Designing a minibinder for a Corynebacterium PE family protein

The target was a PE family protein from Corynebacterium, possibly a single domain of it, and the binder was an 88-residue miniprotein. No binding measurements entered this work, and every structure and effect described is a prediction.

Target sequence: MTSGRIQVDVPVARSLLGDLQREADTQIRVHNADIPQVSAGALGRDFGEYEQRLAAAFGRLHDRIARQIVNVKEAAAAADADVALIAAVDVDNAGGFGGQR

Starting binder sequence: SEEELEEEIEKKIEKAAKEGGPPLVAGATIAKEILKVLKKIKKQNKNPLFLKLNMDIAREIIEEILDNLPEEIREFIENTLGDYIFNQ

Structure prediction before any mutation:
Amino acid sequence: MTSGRIQVDVPVARSLLGDLQREADTQIRVHNADIPQVSAGALGRDFGEYEQRLAAAFGRLHDRIARQIVNVKEAAAAADADVALIAAVDVDNAGGFGGQR
Amino acid sequence: SEEELEEEIEKKIEKAAKEGGPPLVAGATIAKEILKVLKKIKKQNKNPLFLKLNMDIAREIIEEILDNLPEEIREFIENTLGDYIFNQ
């Protein structure tokens, strides 16, 4: 990182990425607690054939939203790991050793 | 406002459920579930990134639902909720 120009505040960046991960954990817990259901007969006698398709579609929506929240958490964790690695490499280079960290 | 739009939508749904024939009653049921899901997404996603991503998924699945419904039901839902779903 070039000193004295534009700097990434590593502790602040990691704090924000941590906050995003904790928010994702909260959202998935709330999401999983509210599973969609379509009651038998909900669409009436004339349209009962659509009930199963509707239930499947809401199930897919529920599952894809859950997966997307997890994807955001995983991306934030990967970004945090990258920030930590870059900071560790900079310390190692200042010490005359390039290593894995 | 968004709250005023939601209240207007809820009134249309209740009217269709109370006064409509079988297609409008079915449409009202489906519209109510769609609105419930969308309101939950908007309420629970404080982070704009989560909101955008989850709304994009919702729009995709809702469009699939609408494409597979009888025309009268689809038209009711589109006329009642279309702006709320797709124009934000």

The site on the target comprised a helical stretch from Leu20 to His31, a loop from Asp34 to Phe47 and another helical stretch from Tyr50 to Val72. The binder met it mainly with its second and third helices. Each mutant was compared with the current lead, initially the starting design. Mutated residues always belong to the binder, and the residues they touch to the target.

The first mutant combined Ile30 to Leu, Glu33 to Arg, Leu49 to Met and Pro70 to Phe. Ile30 had rested on target Leu43 and Leu54, Glu33 on Phe58, and Pro70 on Phe47 and Tyr50, while Leu49 grazed Val72. With these mutations, binding was likely to be far poorer. No reliable complex emerged, and no single mutation could be blamed.

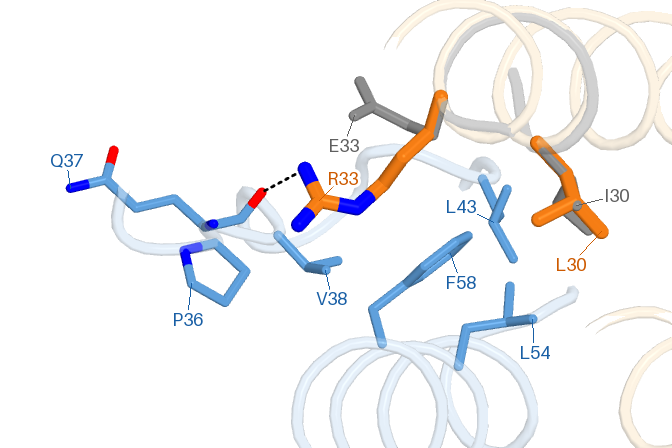
Glu33 to Arg and Ile30 to Leu near target Leu43, Leu54 and Phe58, with old side chains gray, new ones orange and target residues blue. Only one of the repeated predictions is pictured each time, with dashes for its possible hydrogen bonds; the description keeps to bonds found in a majority of the models.

Glu60 to Leu replaced a third-helix residue that formed a salt bridge with target Arg64. This mutant was expected to bind less tightly. Leucine only brushed Leu61 and Arg64, so it probably offered too little packing to repay the lost charge pair.

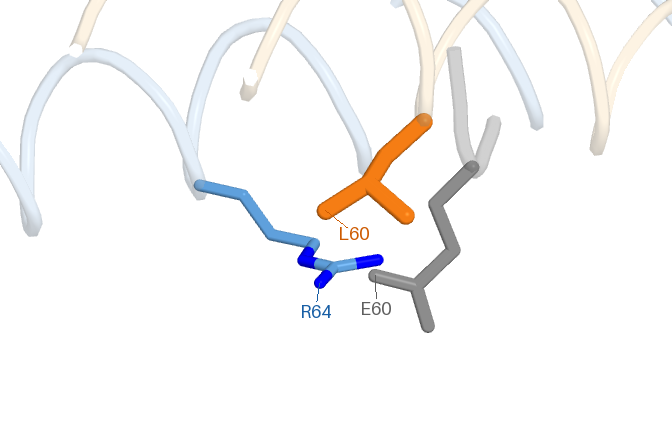
Glu60 to Leu beside target Arg64.

Phe50 to Trp enlarged a third-helix ring seated among target Leu20, Glu23, Ala24, Gln27, Ile69 and Val72. The edited binder was predicted to bind less strongly. Tryptophan kept these partners except Gln27, suggesting that the larger ring fitted the pocket less well.

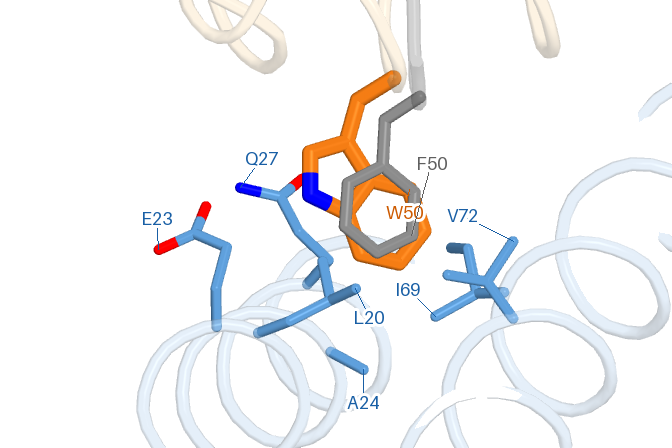
Phe50 to Trp among target Leu20, Glu23, Ala24, Gln27, Ile69 and Val72.

Ala26 to Leu lengthened a second-helix side chain lying against target Leu43 and Phe47. The modelled interaction was strengthened, and this mutant became the current lead. Leucine kept both partners and reached Tyr50, probably filling hydrophobic space that alanine left open. Neighboring contacts shifted, including the loss of binder Thr29's hydrogen bond to the target backbone.

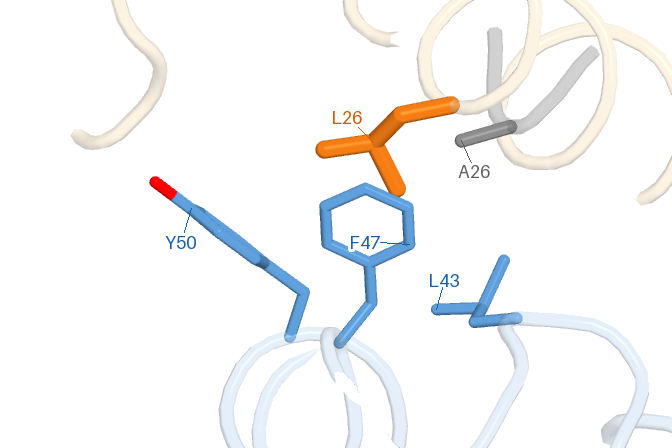
Ala26 to Leu with target Leu43, Phe47 and Tyr50.

Lys40 to Gln altered a second-helix residue paired by charge with target Asp34. The predicted interaction was essentially undisturbed, and the lead stayed. Glutamine hydrogen-bonded to the backbone of Asp34, while binder Glu33 and Lys36 gained bonds to target Ser39, which may have offset the lost salt bridge.

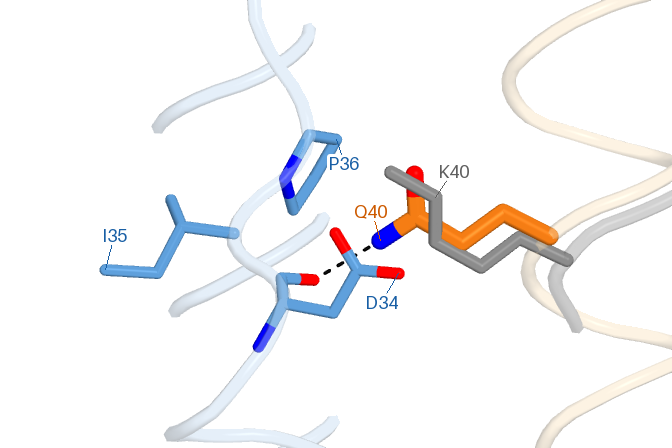
Lys40 to Gln beside target Asp34, Ile35 and Pro36.

Pro22 to Leu, Ile30 to Lys, Val37 to Phe and Leu49 to Met came together. Ile30 had packed against target Leu43 and Val37 against Phe58, while Pro22 skimmed Phe47 and Leu49 skimmed Leu20 and Val72. Binding was likely to be much poorer, with no dependable placement of the binder. A charge at position 30 or crowding at 37 could have disrupted hydrophobic packing, but neither was tested alone.

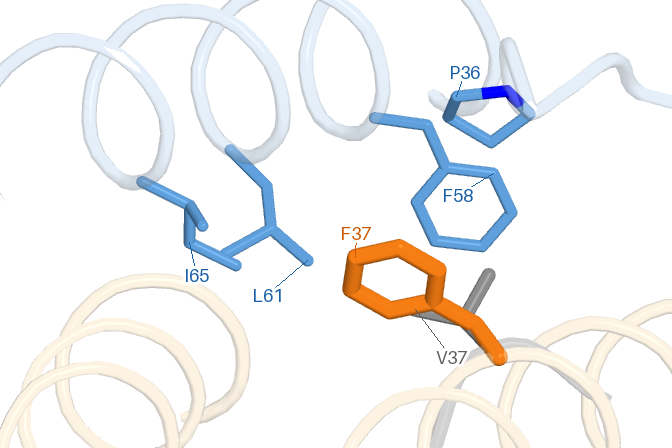
Val37 to Phe, laid onto the earlier design's pose, near target Pro36, Phe58, Leu61 and Ile65.

Pro22 to Lys changed a second-helix residue in faint contact with target Phe47. The binder was expected to bind about as tightly, and the lead stayed. Lysine formed a salt bridge with Asp46, perhaps too exposed to water to add much.

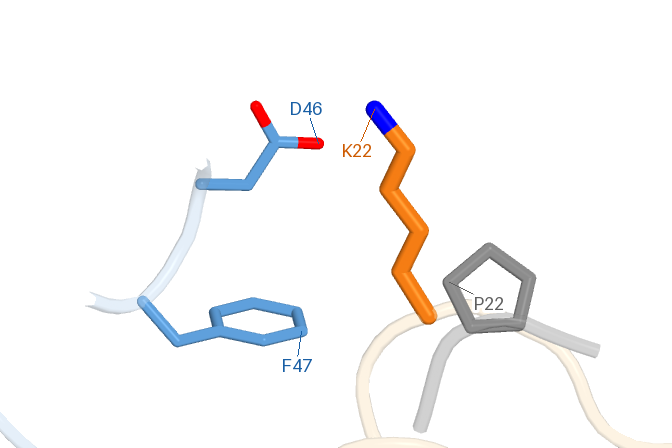
Pro22 to Lys near target Asp46 and Phe47.

Leu69 to Phe put a ring in place of a loop residue leaning on target Tyr50. This mutant was predicted to bind less strongly. Phenylalanine still met Tyr50, and although binder Ala58 lost target Leu61, the contacts did not clearly explain the decline.

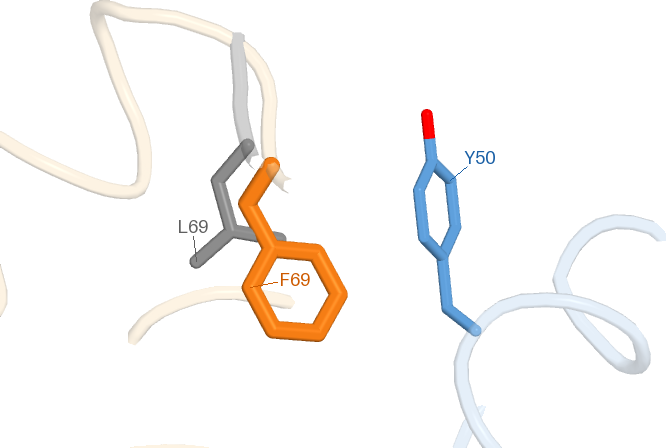
Leu69 to Phe beside target Tyr50.

Ser1 to Glu, Leu26 to Asp, Ile34 to Ala and Leu53 to Ala formed the next mutant. Ser1 had no lasting partner, whereas Leu26 lay on target Leu43, Phe47 and Tyr50, Ile34 on Phe58, and Leu53 on Gln68. The modelled interaction was severely undermined. Aspartate bonded to the backbone of Gly44 but lost Tyr50, Ala34 still met Phe58, and Ala53 hardly reached Gln68. A charge in a hydrophobic patch and two shortened side chains plausibly shared the cost.

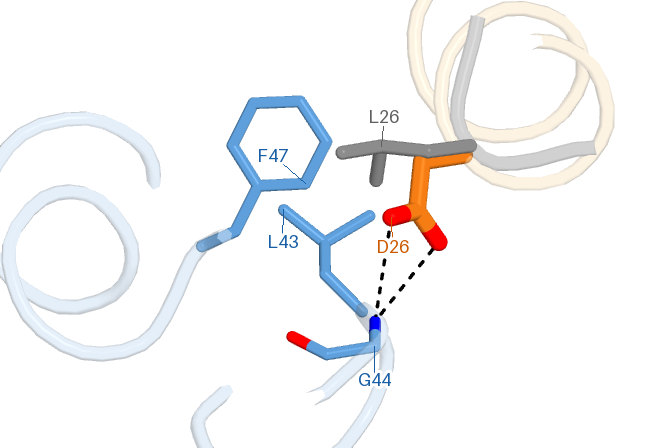
Leu26 to Asp near target Leu43, Gly44 and Phe47, with the old binder laid onto the new pose.

Asn54 to Phe replaced a third-helix residue touching target Ile65. The predicted interaction was little changed, and the lead stayed. The ring added Gln27 and Ile69 as partners, but binder Ile41 and Gln44 lost contacts, so gains and losses may have cancelled.

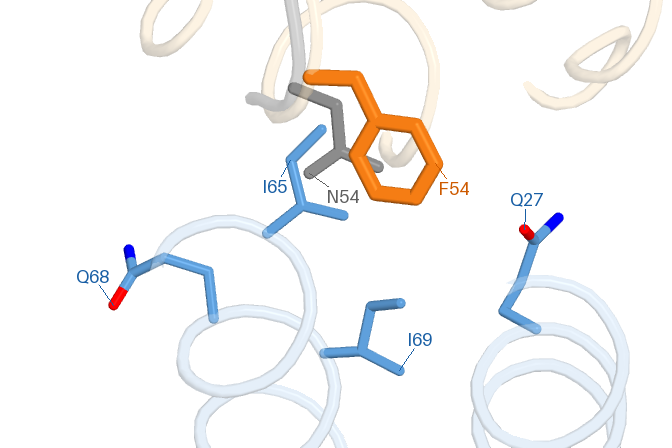
Asn54 to Phe among target Gln27, Ile65, Gln68 and Ile69.

Ile30 to Met changed a second-helix residue resting on target Leu43. Binding was likely to be comparable, and the mutation was not kept. Methionine also reached Leu54, apparently serving as an equivalent hydrophobic filler.

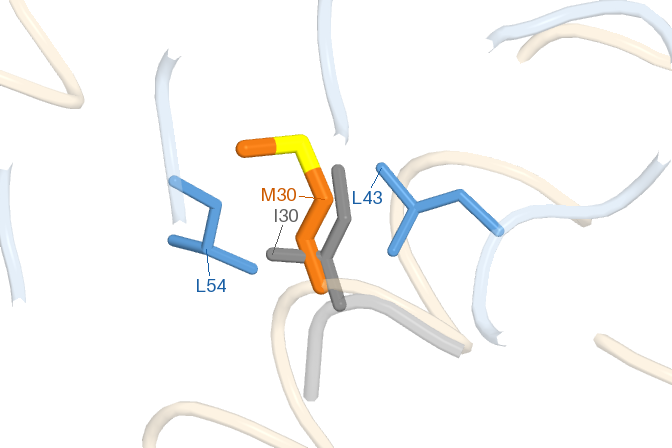
Ile30 to Met with target Leu43 and Leu54.

Leu26 to Phe, Phe50 to Leu, Ala58 to Arg and Glu64 to Ile were made together. Leu26 had covered the target's Leu43 patch, Phe50 had filled the pocket by Leu20, Ala58 had touched Leu61, and Glu64 had paired with Arg60. The binder was expected to bind far less tightly. No trustworthy pose remained, perhaps because so many contact points changed at once.

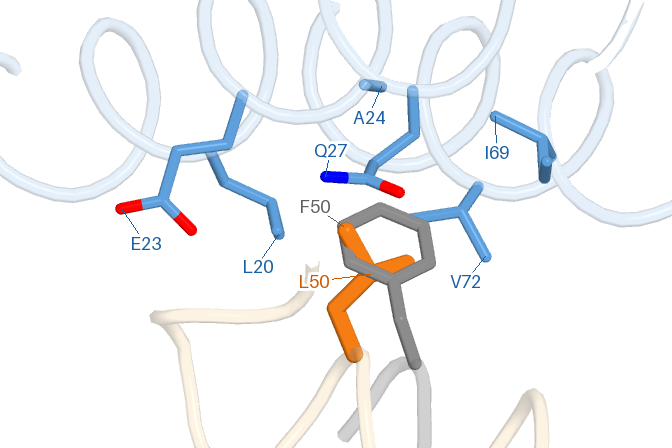
Phe50 to Leu among target Leu20, Glu23, Ala24, Gln27, Ile69 and Val72.

Glu64 to Gln neutralized the third-helix partner of target Arg60. This mutant was predicted to bind about as strongly, and the lead stayed. Glutamine hydrogen-bonded to Arg60, suggesting that a polar group of the same reach could stand in for the charge.

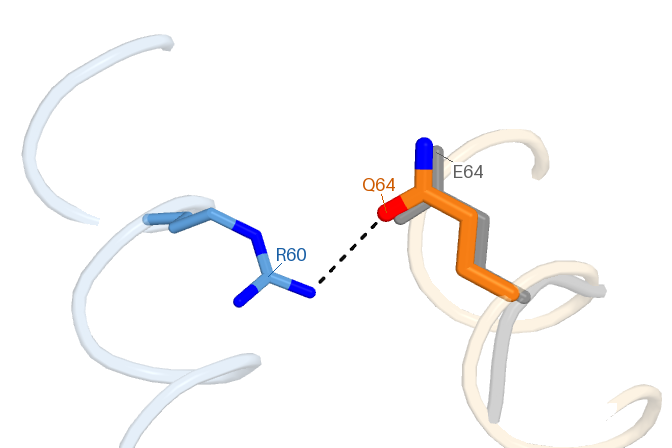
Glu64 to Gln beside target Arg60.

Thr29 to Lys, Lys40 to Gln, Ala58 to Val and Asn68 to Asp were combined. Thr29 had touched target Ala42 and Leu43, Lys40 had paired with Asp34, Ala58 had met Leu61, and Asn68 had grazed Tyr50 and Arg53. The modelled interaction was strengthened, and all four passed into the current lead. Lys29 kept only Leu43, Gln40 bonded to the Asp34 backbone, Val58 stayed on Leu61, and Asp68 remained marginal. Binder Ile30 regained target Leu54, and Glu33 bonded to Ser39. Gln40 alone had made little difference, so the gain presumably involved the others, though none was isolated.

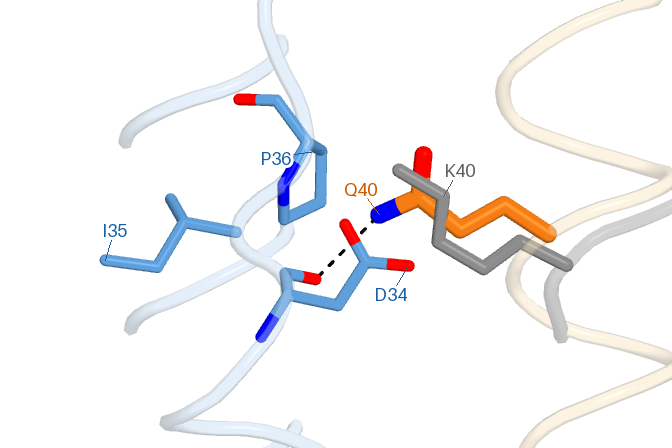
Lys40 to Gln with target Asp34, Ile35 and Pro36.

The next mutant carried Lys36 to Phe, Ile41 to Val, Phe50 to Glu and Glu60 to Arg. Lys36 had bonded to target Ser39, Ile41 had packed against Leu61 and Ile65, Phe50 had occupied its pocket, and Glu60 had paired with Arg64. The predicted interaction was badly undermined, leaving no credible pose. An acid in the largely hydrophobic pocket and an arginine facing target Arg64 were both plausible causes.

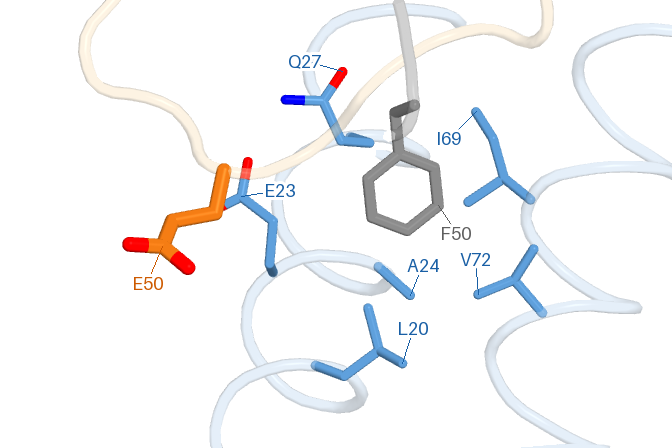
Phe50 to Glu, laid onto the earlier design's pose, among target Leu20, Glu23, Ala24, Gln27, Ile69 and Val72.

Leu26 to Pro, Lys29 to Arg, Phe50 to Glu and Glu64 to Leu followed. Leu26 and Lys29 had shared target Leu43, Phe50 had filled its pocket, and Glu64 had paired with Arg60. Binding was likely to be far poorer. Arg29 still met Leu43, but Pro26 kept only Phe47, Glu50 merely brushed Gln27, and Leu64 had no steady partner. The vacated pocket probably contributed, as may proline's tendency to distort a helix.

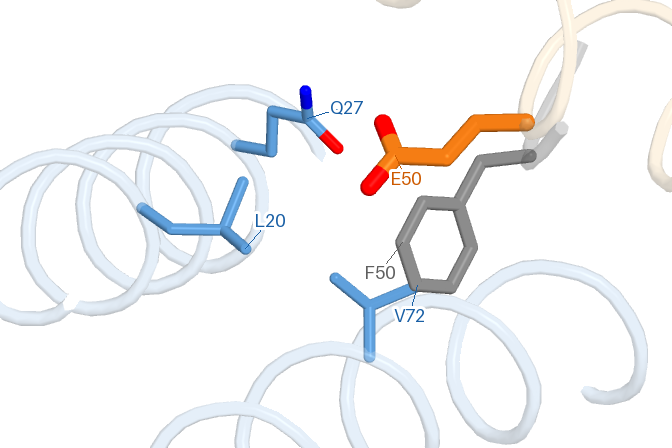
Phe50 to Glu near target Leu20, Gln27 and Val72, with the old binder laid onto the new pose.

Asn45 to Ser shortened a loop residue that scarcely reached target Gln27. The binder was expected to bind more tightly, and this became the current lead. Serine hydrogen-bonded to His31, while binder Gln44 gained packing against His31 and a bond to the Val30 backbone. The smaller residue may have let the loop settle against the target helix.

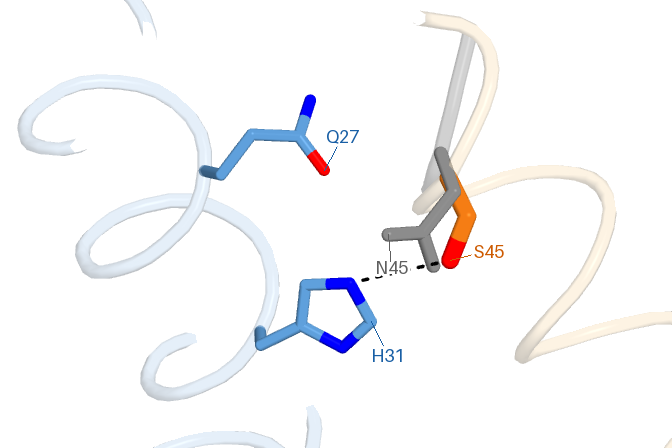
Asn45 to Ser near target Gln27 and His31.

Leu69 to Met altered the loop residue lying on target Tyr50. This mutant was predicted to bind about as strongly, and the lead stayed. Methionine kept that contact, its flexible chain perhaps fitting where phenylalanine's rigid ring had fitted less well.

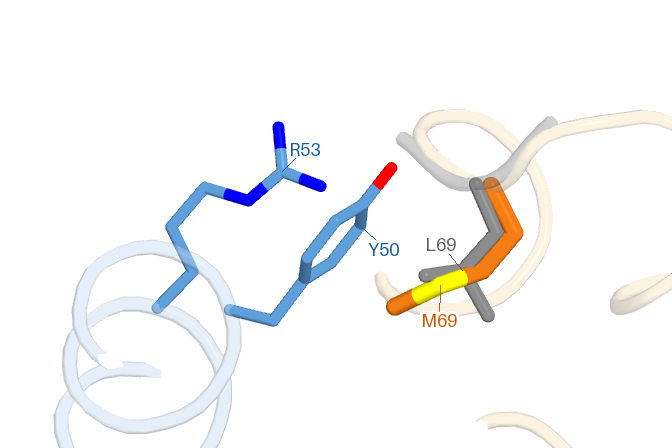
Leu69 to Met near target Tyr50 and Arg53.

Lys36 to Met, Gln44 to Thr, Leu49 to Ala and Glu64 to Asp were made together. Lys36 had bonded to target Ser39, Gln44 to the backbone at Val30 and Asp34, and Glu64 to Arg60, while Leu49 skimmed Leu20 and Val72. The modelled interaction was undermined. Met36 only grazed Ser39, Thr44 kept just its packing on Val30, and Ala49 and Asp64 had no lasting partners. Binder Ser45 also lost its bond to His31, so the combined loss of polar contacts was the likely cause.

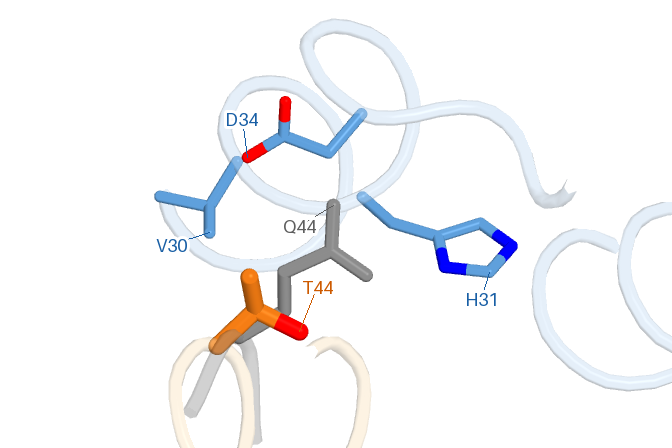
Gln44 to Thr near target Val30, His31 and Asp34.

The best design overall carried Ala26 to Leu, Thr29 to Lys, Lys40 to Gln, Asn45 to Ser, Ala58 to Val and Asn68 to Asp. It was predicted to bind far better than the starting design, with a confidently modelled interface.

Final binder sequence: SEEELEEEIEKKIEKAAKEGGPPLVLGAKIAKEILKVLKQIKKQSKNPLFLKLNMDIVREIIEEILDDLPEEIREFIENTLGDYIFNQ

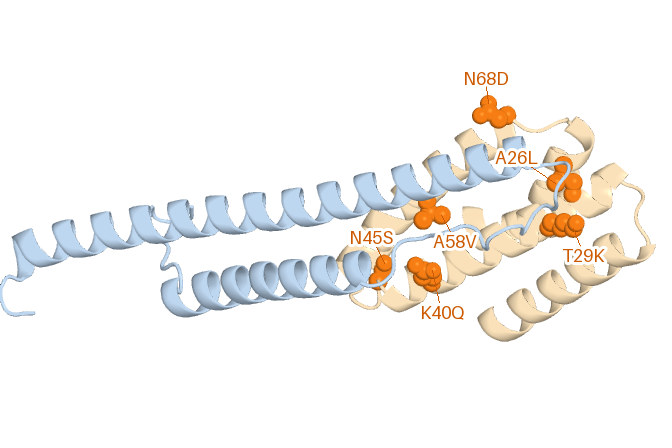
The final complex, with the target pale blue, the binder pale orange and side chains that differ from the start as orange spheres.

The predictions favored a hydrophobic contact strip with a polar border. At binder position 50 they preferred phenylalanine in the pocket around target Leu20, Ile69 and Val72, and at 26 leucine across Leu43, Phe47 and Tyr50. Isoleucine or methionine suited position 30, and leucine or methionine position 69. Binder Ile34, Val37, Ile41, Ile57, Val58, Ile61 and Ile65 completed the strip along the target helix bearing Phe58, Leu61 and Ile65, though none was tested alone.

Along the border, they favored glutamate at 60 facing target Arg64, glutamate or glutamine at 64 facing Arg60, and serine at 45 beside His31, with binder Glu33, Lys36, Gln40 and Gln44 supplying further hydrogen bonds. They disfavored tryptophan at 50, phenylalanine at 69 and leucine at 60. On the weaker evidence of combined mutations, they also argued against charges at 26, 30 or 50 and against shortening the side chains at 44 and 64.